The target is a gamma-butyrobetaine hydroxylase-like N-terminal domain-containing protein from Pseudomonadota.

Target sequence: MNKPSRDFRQQHTPTEIRLNRDNASLDVDFEDGKNFSIPIELLRVESPSAEVQGHSADQKKWIGGKRGVMITEINPIGNYAVAIVFDDGHDSGFYTWDILYRFGEHQDAMWAMYLDEIKAAGLSRDPDETAKPAPQHTPYTEGTTILNKPDS

Starting minibinder: EIILRFDGGYFIYEDANGKKYTYPEEDFFKLGFASEEDLERAKKEELEFLERNRKFFPDPFPPR

Folding the sequences together gives this model.
């Protein structure tokens, strides 16, 4: 290799990132001419942070209660990604340009699956879902840790 | 509102207070919000995220 050892490639480079509060979206324009409006709630509930995604697919947390969540900060991480801080305190998601592009391209499918999964888990998008934990007998998703921890 | 813009080799950022910063792209460290460890974490988590969500991303890196 003649080039320095940068193993990843930035295949998708944004030209502009906008926070659209009226639409509750993060709007991203890319150099290839694509323009996406990505729902902030989707970014939150599908955050790439291990806190949400877990270390395997079986450990992924399907979380409710995030209707109306907003972004309070967007902090660049080099020329590679942004760290997004949400108004519920979640700040551990690093959204690379390629991740944002994938959110943009596949948001409808990701959103549809999210809705199906929280429905199956008995969760709601509404923020006042702190009162009841998910049923402990979710027999087919061992190790699922839902944000309704310990209390009960 | 515009948070980030890339303009002909320049990187323009607006922080939460509305203050605007302009940097040459090669000076990304001046935006200094994250450590080098955070950058390495972002790279690692990106690969894991793309792999775990392959059902949505069937060919994330097509051949050139």
């Amino acid at each position: 290799m003649n080039k320095p050892s940068r193993d990843f490639r930035q295949q998708h480079t944004p030209t502009e990132i906008r926070l659209n509060r009226d639409n509750a979206s993060l709007d991203v324009d890319f150099e290839d001419g694509k323009n996406f409006s990505i729902p902030i709630e989707l970014l939150r509930v599908e955050s790439p942070s291990a806190e949400v995604q877990g270390h395997s697919a079986d450990q992924k947390k399907w979380i409710g209660g995030k209707r109306g969540v907003m972004i309070t900060e967007i902090n660049p991480i080099g020329n590679y990604a942004v760290a997004i801080v949400f108004d519920d305190g979640h700040d551990s998601g690093f959204y690379t340009w390629d991740i944002l592009y994938r959110f943009g391209e596949h948001q409808d499918a990701m959103w549809a699956m999210y809705l199906d999964e929280i429905k199956a888990a008995g969760l709601s998008r509404d923020p006042d879902e702190t009162a009841k934990p998910a049923p402990q007998h979710t027999p087919y998703t061992e190790g699922t840790t839902i944000l309704n921890k310990p209390d009960s | 509102e515009i948070i980030l813009r890339f303009d002909g080799g320049y990187f323009i950022y607006e922080d939460a207070n509305g203050k605007k910063y302009t940097y040459p792209e090669e000076d990304f460290f001046k935006l200094g919000f994250a450590s080098e460890e955070d950058l390495e974490r972002a790279k690692k988590e990106e690969l894991e995220f793309l792999e775990r969500n392959r059902k949505f991303f069937p060919d994330p890196f097509p051949p050139r």

All structures and effects described here come from computational predictions of the binding interface, not from measurements.

## Round 1: The end of helix 2

Binder K55 rests against target M113, binder F57 against target R102, H106 and M110, and binder R64 has no steady partner. What does K55I + F57V + R64P do?

Prediction: It ranks worse than the start, with no reliable binding pose. Valine may be too small to replace the ring at 57.

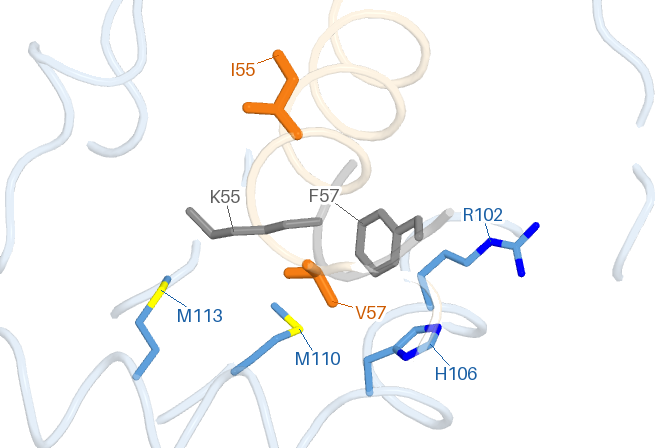
F57V and K55I overlaid on the earlier pose near target R102, H106, M110 and M113, with old side chains gray, new ones orange and target residues blue. The close-ups each come from a single predicted structure, whose polar contacts are dashed; the description keeps to bonds found in a majority of the models.

## Round 2: Strand and helices

Binder R5 and L31 touch target E16 and P76 respectively, while binder E45 grazes target P48. How does R5H + L31M + E45A fare?

Prediction: It is neutral, so the parent sequence stays. The pose shifts and A45 settles against target P48, while H5 and M31 make little or no contact, perhaps offsetting that gain.

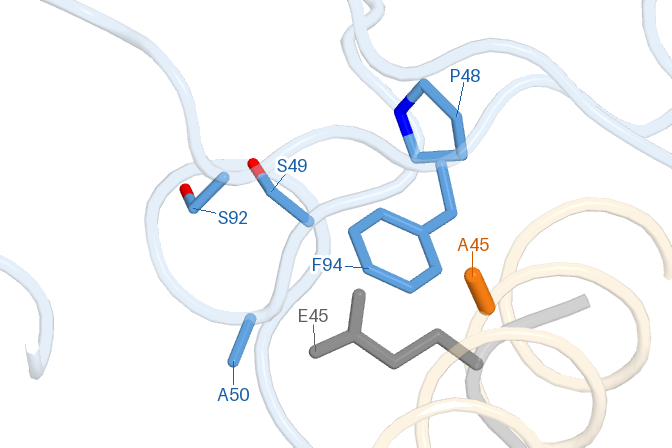
E45A near target P48, S49, A50 and S92.

## Round 3: Two aspartates

Binder A16, in a loop, brushes target T72 and E73, and binder E36 has no lasting contact. What comes of A16D + E36D?

Prediction: The pair is beneficial and becomes the parent sequence. In a shifted pose, D16 takes over from binder E1 in a salt bridge with target R21. D36 finds no partner, so the new charge pair is the likelier cause.

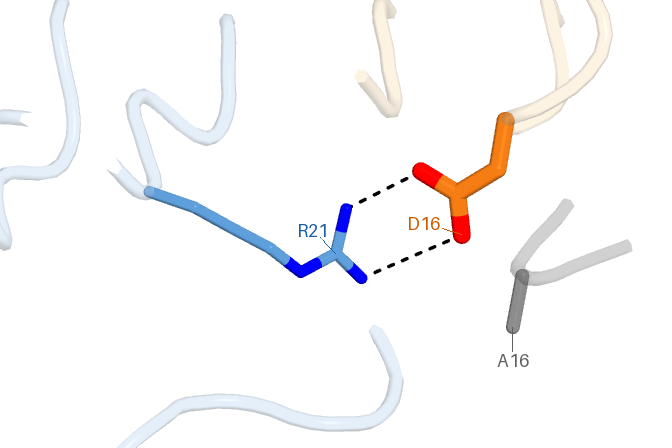
A16D beside target R21, with the old binder overlaid on the new pose.

## Round 4: Aromatic changes

Binder Y13 now skims target I74, while binder E25 and P60 lack steady contacts. What about Y13F + E25D + P60Y?

Prediction: It comes out behind. F13 reaches target P76 and Y60 meets target R102, but the pose moves and binder L4 and F11 lose target I74 and P76. The lost hydrophobic contacts may outweigh the new ones.

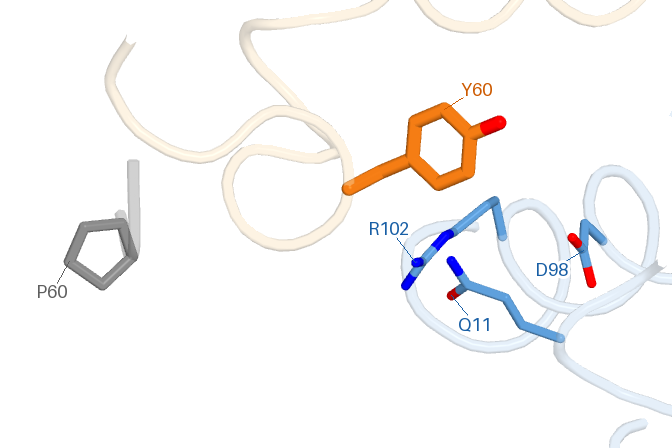
P60Y near target Q11, D98 and R102, with the old binder overlaid on the new pose.

## Round 5: Moving a phenylalanine

Binder I3 lies against target E16 and R18, binder F49 sits among target P48, I99 and F103, and binder L47 has no regular partner. How does I3E + L47F + F49L compare?

Prediction: It ranks worse and yields no dependable pose. Leucine may underfill the hydrophobic site at 49, or E3 may be repelled by target E16.

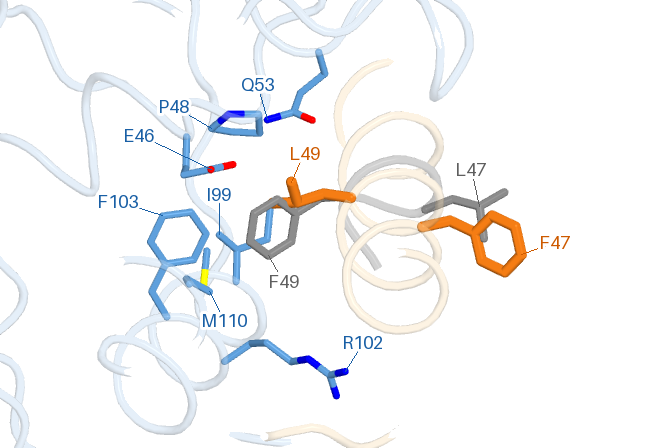
F49L and L47F near target P48, I99 and F103.

## Round 6: Methionine, threonine, tryptophan

Binder L4 touches target I74 and P76 and hydrogen-bonds to target I17 through the backbone. Binder R5 forms a salt bridge with target E16, and binder N53 grazes target M110. What does L4M + R5T + N53W change?

Prediction: The ranking is about level, and the parent sequence stays. M4 adds side-chain contact with target I17 and V82, and W53 reaches target E46, M110 and M113. T5 loses the salt bridge, which may cancel the extra packing.

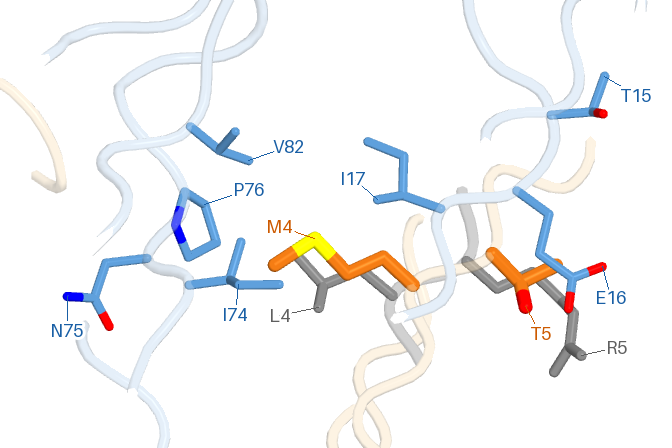
L4M and R5T near target E16, I17, I74 and V82.

## Round 7: Strand 1 and the tail

Binder D7, D59 and P63 all lack steady contact with the target. What happens with D7V + D59E + P63N?

Prediction: It ranks far better and becomes the parent sequence. E59 forms a salt bridge with target R102 and a hydrogen bond with target H106, despite the like charge of target E105 nearby. The backbone of binder P60 also bonds to that arginine.

Glutamate's extra methylene plausibly supplies the reach to anchor the tail. V7 and N63 still have no partners, but could contribute indirectly.

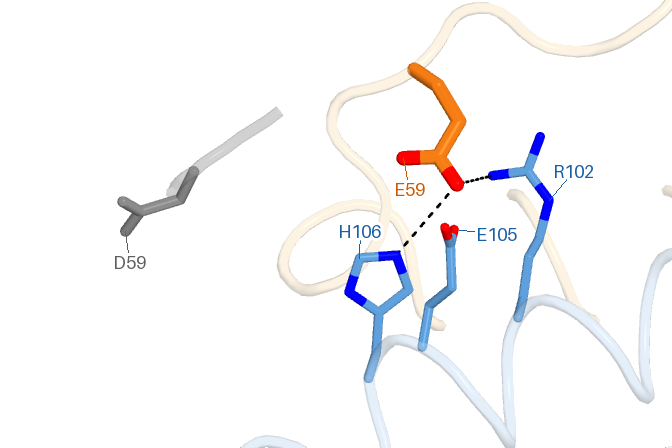
D59E near target R102, E105 and H106, with the old binder overlaid on the new pose.

## Round 8: Strand 2 and helix 2

Binder F11 touches target P76, and binder Y13 skims target I74. Binder L39 nestles against target R6, F8 and Y80, with a backbone hydrogen bond to the tyrosine. Where does F11L + Y13F + L39V land?

Prediction: It falls far behind. L11 and F13 keep similar contacts, but V39 loses target R6, F8 and the hydrogen bond, and binder F33 loses target P76 and G78. Valine, shorter and less suited to helices, may unsettle this region.

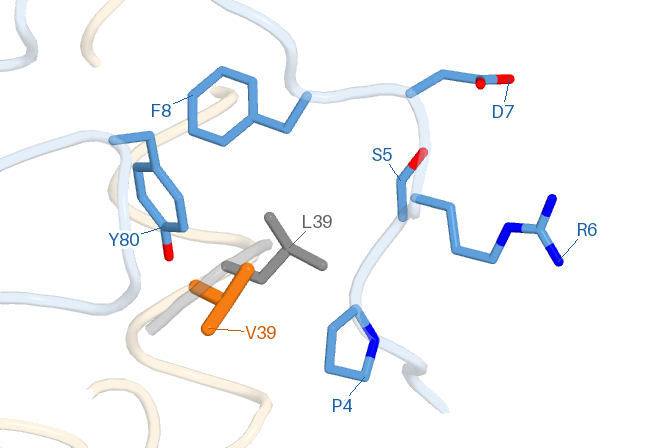
L39V near target R6, F8 and Y80.

## Round 9: Reshuffling rings

Binder R41 hydrogen-bonds to the backbone of target S92 and leans on target F94. Binder Y13 still skims target I74, and binder F57 contacts target R102, H106 and M110. What is the effect of Y13V + R41Y + F57W?

Prediction: It is strongly deleterious, leaving no credible pose. Tyrosine may miss arginine's hydrogen bond, or tryptophan may fit poorly at 57.

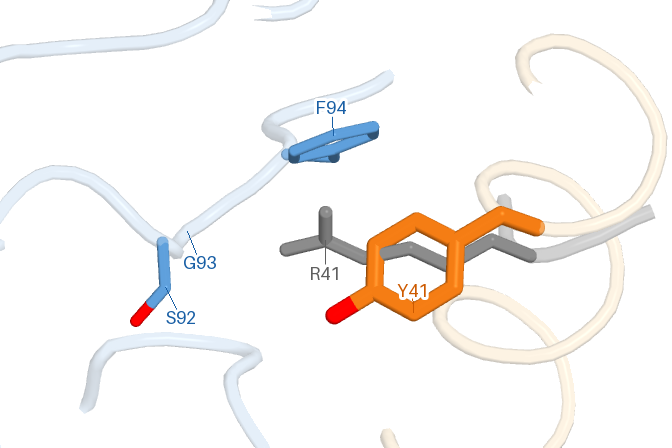
R41Y near target S92, G93 and F94.

## Round 10: Two shorter side chains

Binder R52 lies along target Q53, S56 and A57 and hydrogen-bonds to the backbone of target G54 and H55. Binder L39 sits against target R6, F8 and Y80. How does L39V + R52Q do?

Prediction: Binding is expected to weaken sharply. Q52 keeps the bond to target G54 but loses H55, and V39 only brushes target S5 and Y80. Both replacements may lack the necessary reach.

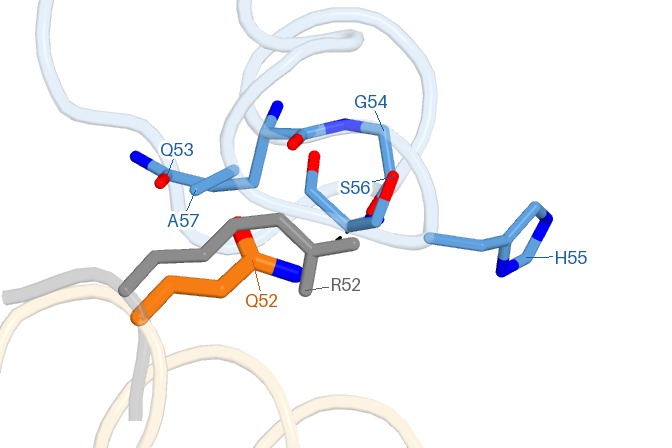
R52Q near target Q53, G54 and H55.

## Round 11: One mutation in each helix

Binder F29 touches target R6, and binder R52 holds the target's G54–H55 backbone. What follows from F29I + R52Q?

Prediction: The pair ranks far worse, and no pose is trustworthy. R52Q is shared with round 10, which casts suspicion on it, though losing a ring beside the target arginine could also matter.

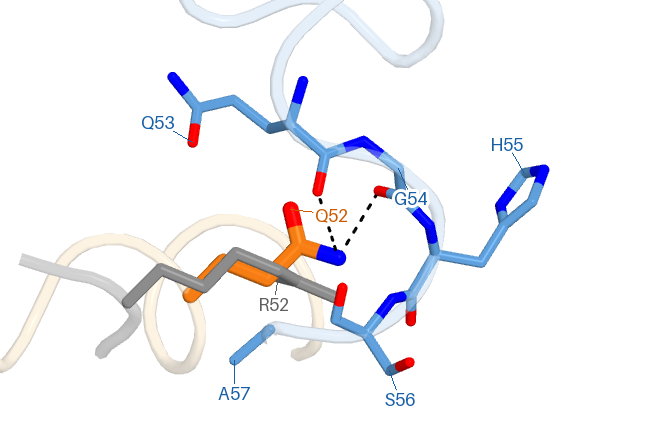
R52Q alongside target residues Q53 to A57.

## Round 12: Phenylalanine and two alanines

Binder F6 sits among target P14, I17 and W97, its backbone bonded to target T15. Binder A34 grazes target G78, and binder A42 faces target F8 and Y80. What does F6L + A34V + A42E bring?

Prediction: It is strongly deleterious, and the binder finds no convincing placement. Leucine may leave a gap at 6, while glutamate at 42 would push a larger, charged group against aromatic rings.

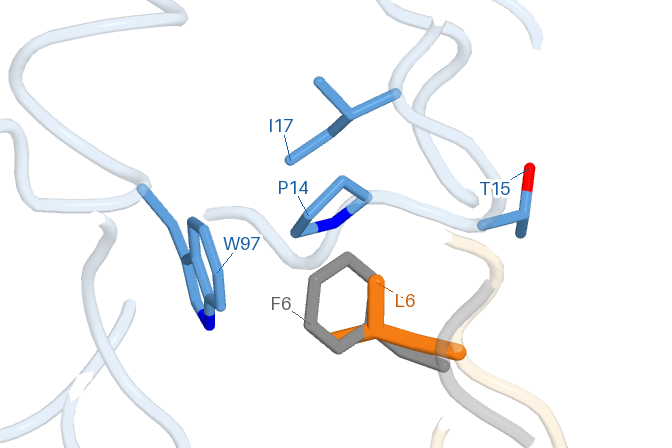
F6L near target P14, T15, I17 and W97.

## Round 13: Two leucines and a glutamate

Binder D38 touches target I77 and F94. Binder R52 bonds to the target's G54–H55 backbone, and binder F57 meets target R102, H106 and M110. How does D38E + R52L + F57L rank?

Prediction: It comes out far behind. The pose shifts, E38 only grazes target F94, and L57 trades target R102 for A109. L52 retains just target A57, and its side chain cannot hydrogen-bond, a plausible part of the cost.

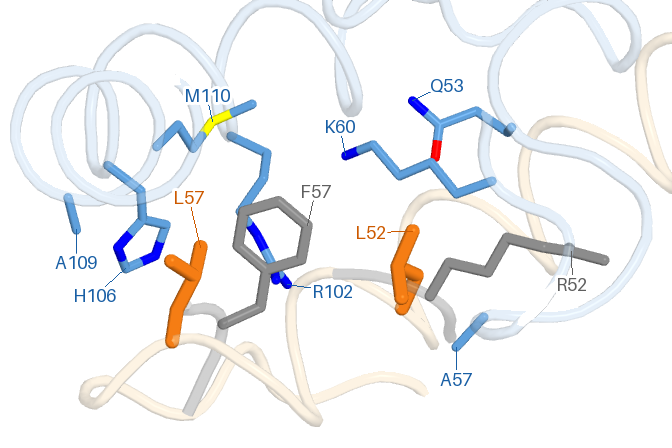
R52L and F57L near target A57, R102, H106 and M110.

## Round 14: An acid near an acid

Binder E46 touches target F8 and I99 and hydrogen-bonds to target T96, close to the like charge of target D98. Binder L39 contacts target R6, F8 and Y80. What results from L39V + E46M?

Prediction: It is predicted to weaken binding greatly. M46 keeps the packing and removes the like-charge pairing, but gives up the hydrogen bond. V39 again loses target R6 and its bond to Y80, so the methionine cannot be judged alone.

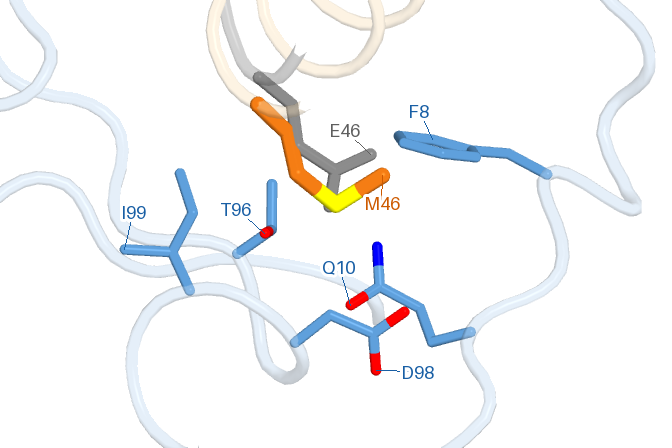
E46M near target F8, T96, D98 and I99.

## Round 15: Strand, helix and tail

Binder L4 contacts target I74 and pairs with the backbone of target I17. Binder E45 skims target P48 and S92, and binder E59 engages target R102 and H106. What about L4A + E45M + E59T?

Prediction: It ranks far worse. M45 gains target F94, but A4 keeps only its backbone bond, and T59 has just a backbone bond to target R102. Losing the tail's salt bridge is a likely cost, consistent with round 7.

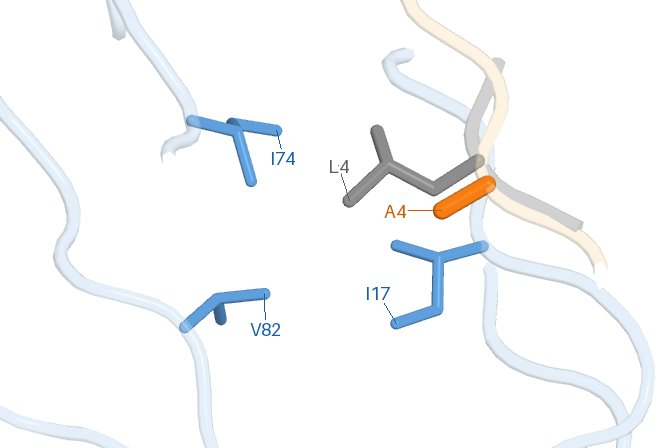
L4A near target I17, I74 and V82.

## Round 16: Two tyrosines and a valine

Binder F6 lies against target P14, I17 and W97, binder L39 against target R6, F8 and Y80, and binder F57 against target R102, H106 and M110. How does F6Y + L39V + F57Y turn out?

Prediction: It falls far behind, without a reliable pose. The added hydroxyls may not suit these sites, but L39V accompanies a large drop every time it appears and could be responsible.

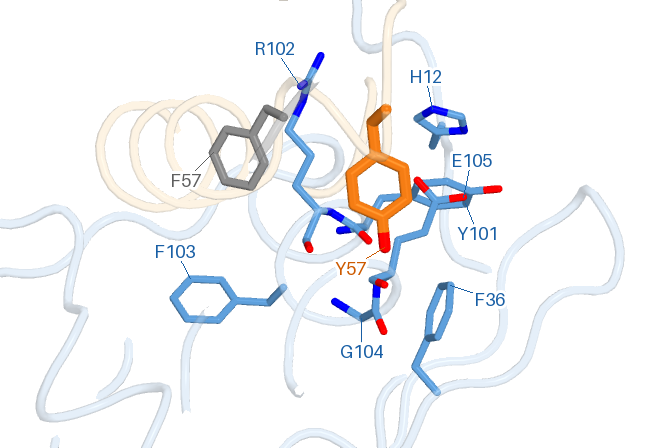
F57Y overlaid on the earlier pose near target Y101, R102, F103 and E105.

## What this target wants

The best design comes from round 7 and carries D7V + A16D + E36D + D59E + P63N. It ranks far better than the start, with a confidently predicted interface.

Final sequence: EIILRFVGGYFIYEDDNGKKYTYPEEDFFKLGFASDEDLERAKKEELEFLERNRKFFPEPFPNR

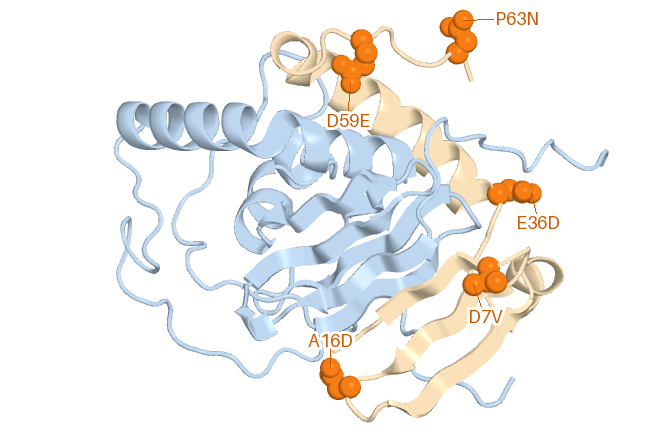
The final complex, target pale blue and binder pale orange, with side chains changed from the start as orange spheres.

Every round combines mutations, so preferences at single positions are inferences. The predictions favor a first binder strand whose backbone pairs with target T15, I17 and L19, with leucine or perhaps methionine at 4 and phenylalanine at 6. Along helix 2 and just beyond, they favor leucine at 39 and a small alanine at 42 against target F8 and Y80, and phenylalanines at 49 and 57 against the target's helical surface.

Among polar contacts, they favor acids facing the target's arginines: binder E59 with R102, D16 with R21 and, in the final model, D36 with R6. They also favor keeping binder R41 and R52 to hydrogen-bond with the target backbone, and binder E46 to bond with target T96.

Binder positions 5, 31, 45 and 53 appear more tolerant. The predictions argue against shortening L39 or E59, replacing R52 or the phenylalanines at 6, 49 and 57, and adding new contacts at the expense of established ones.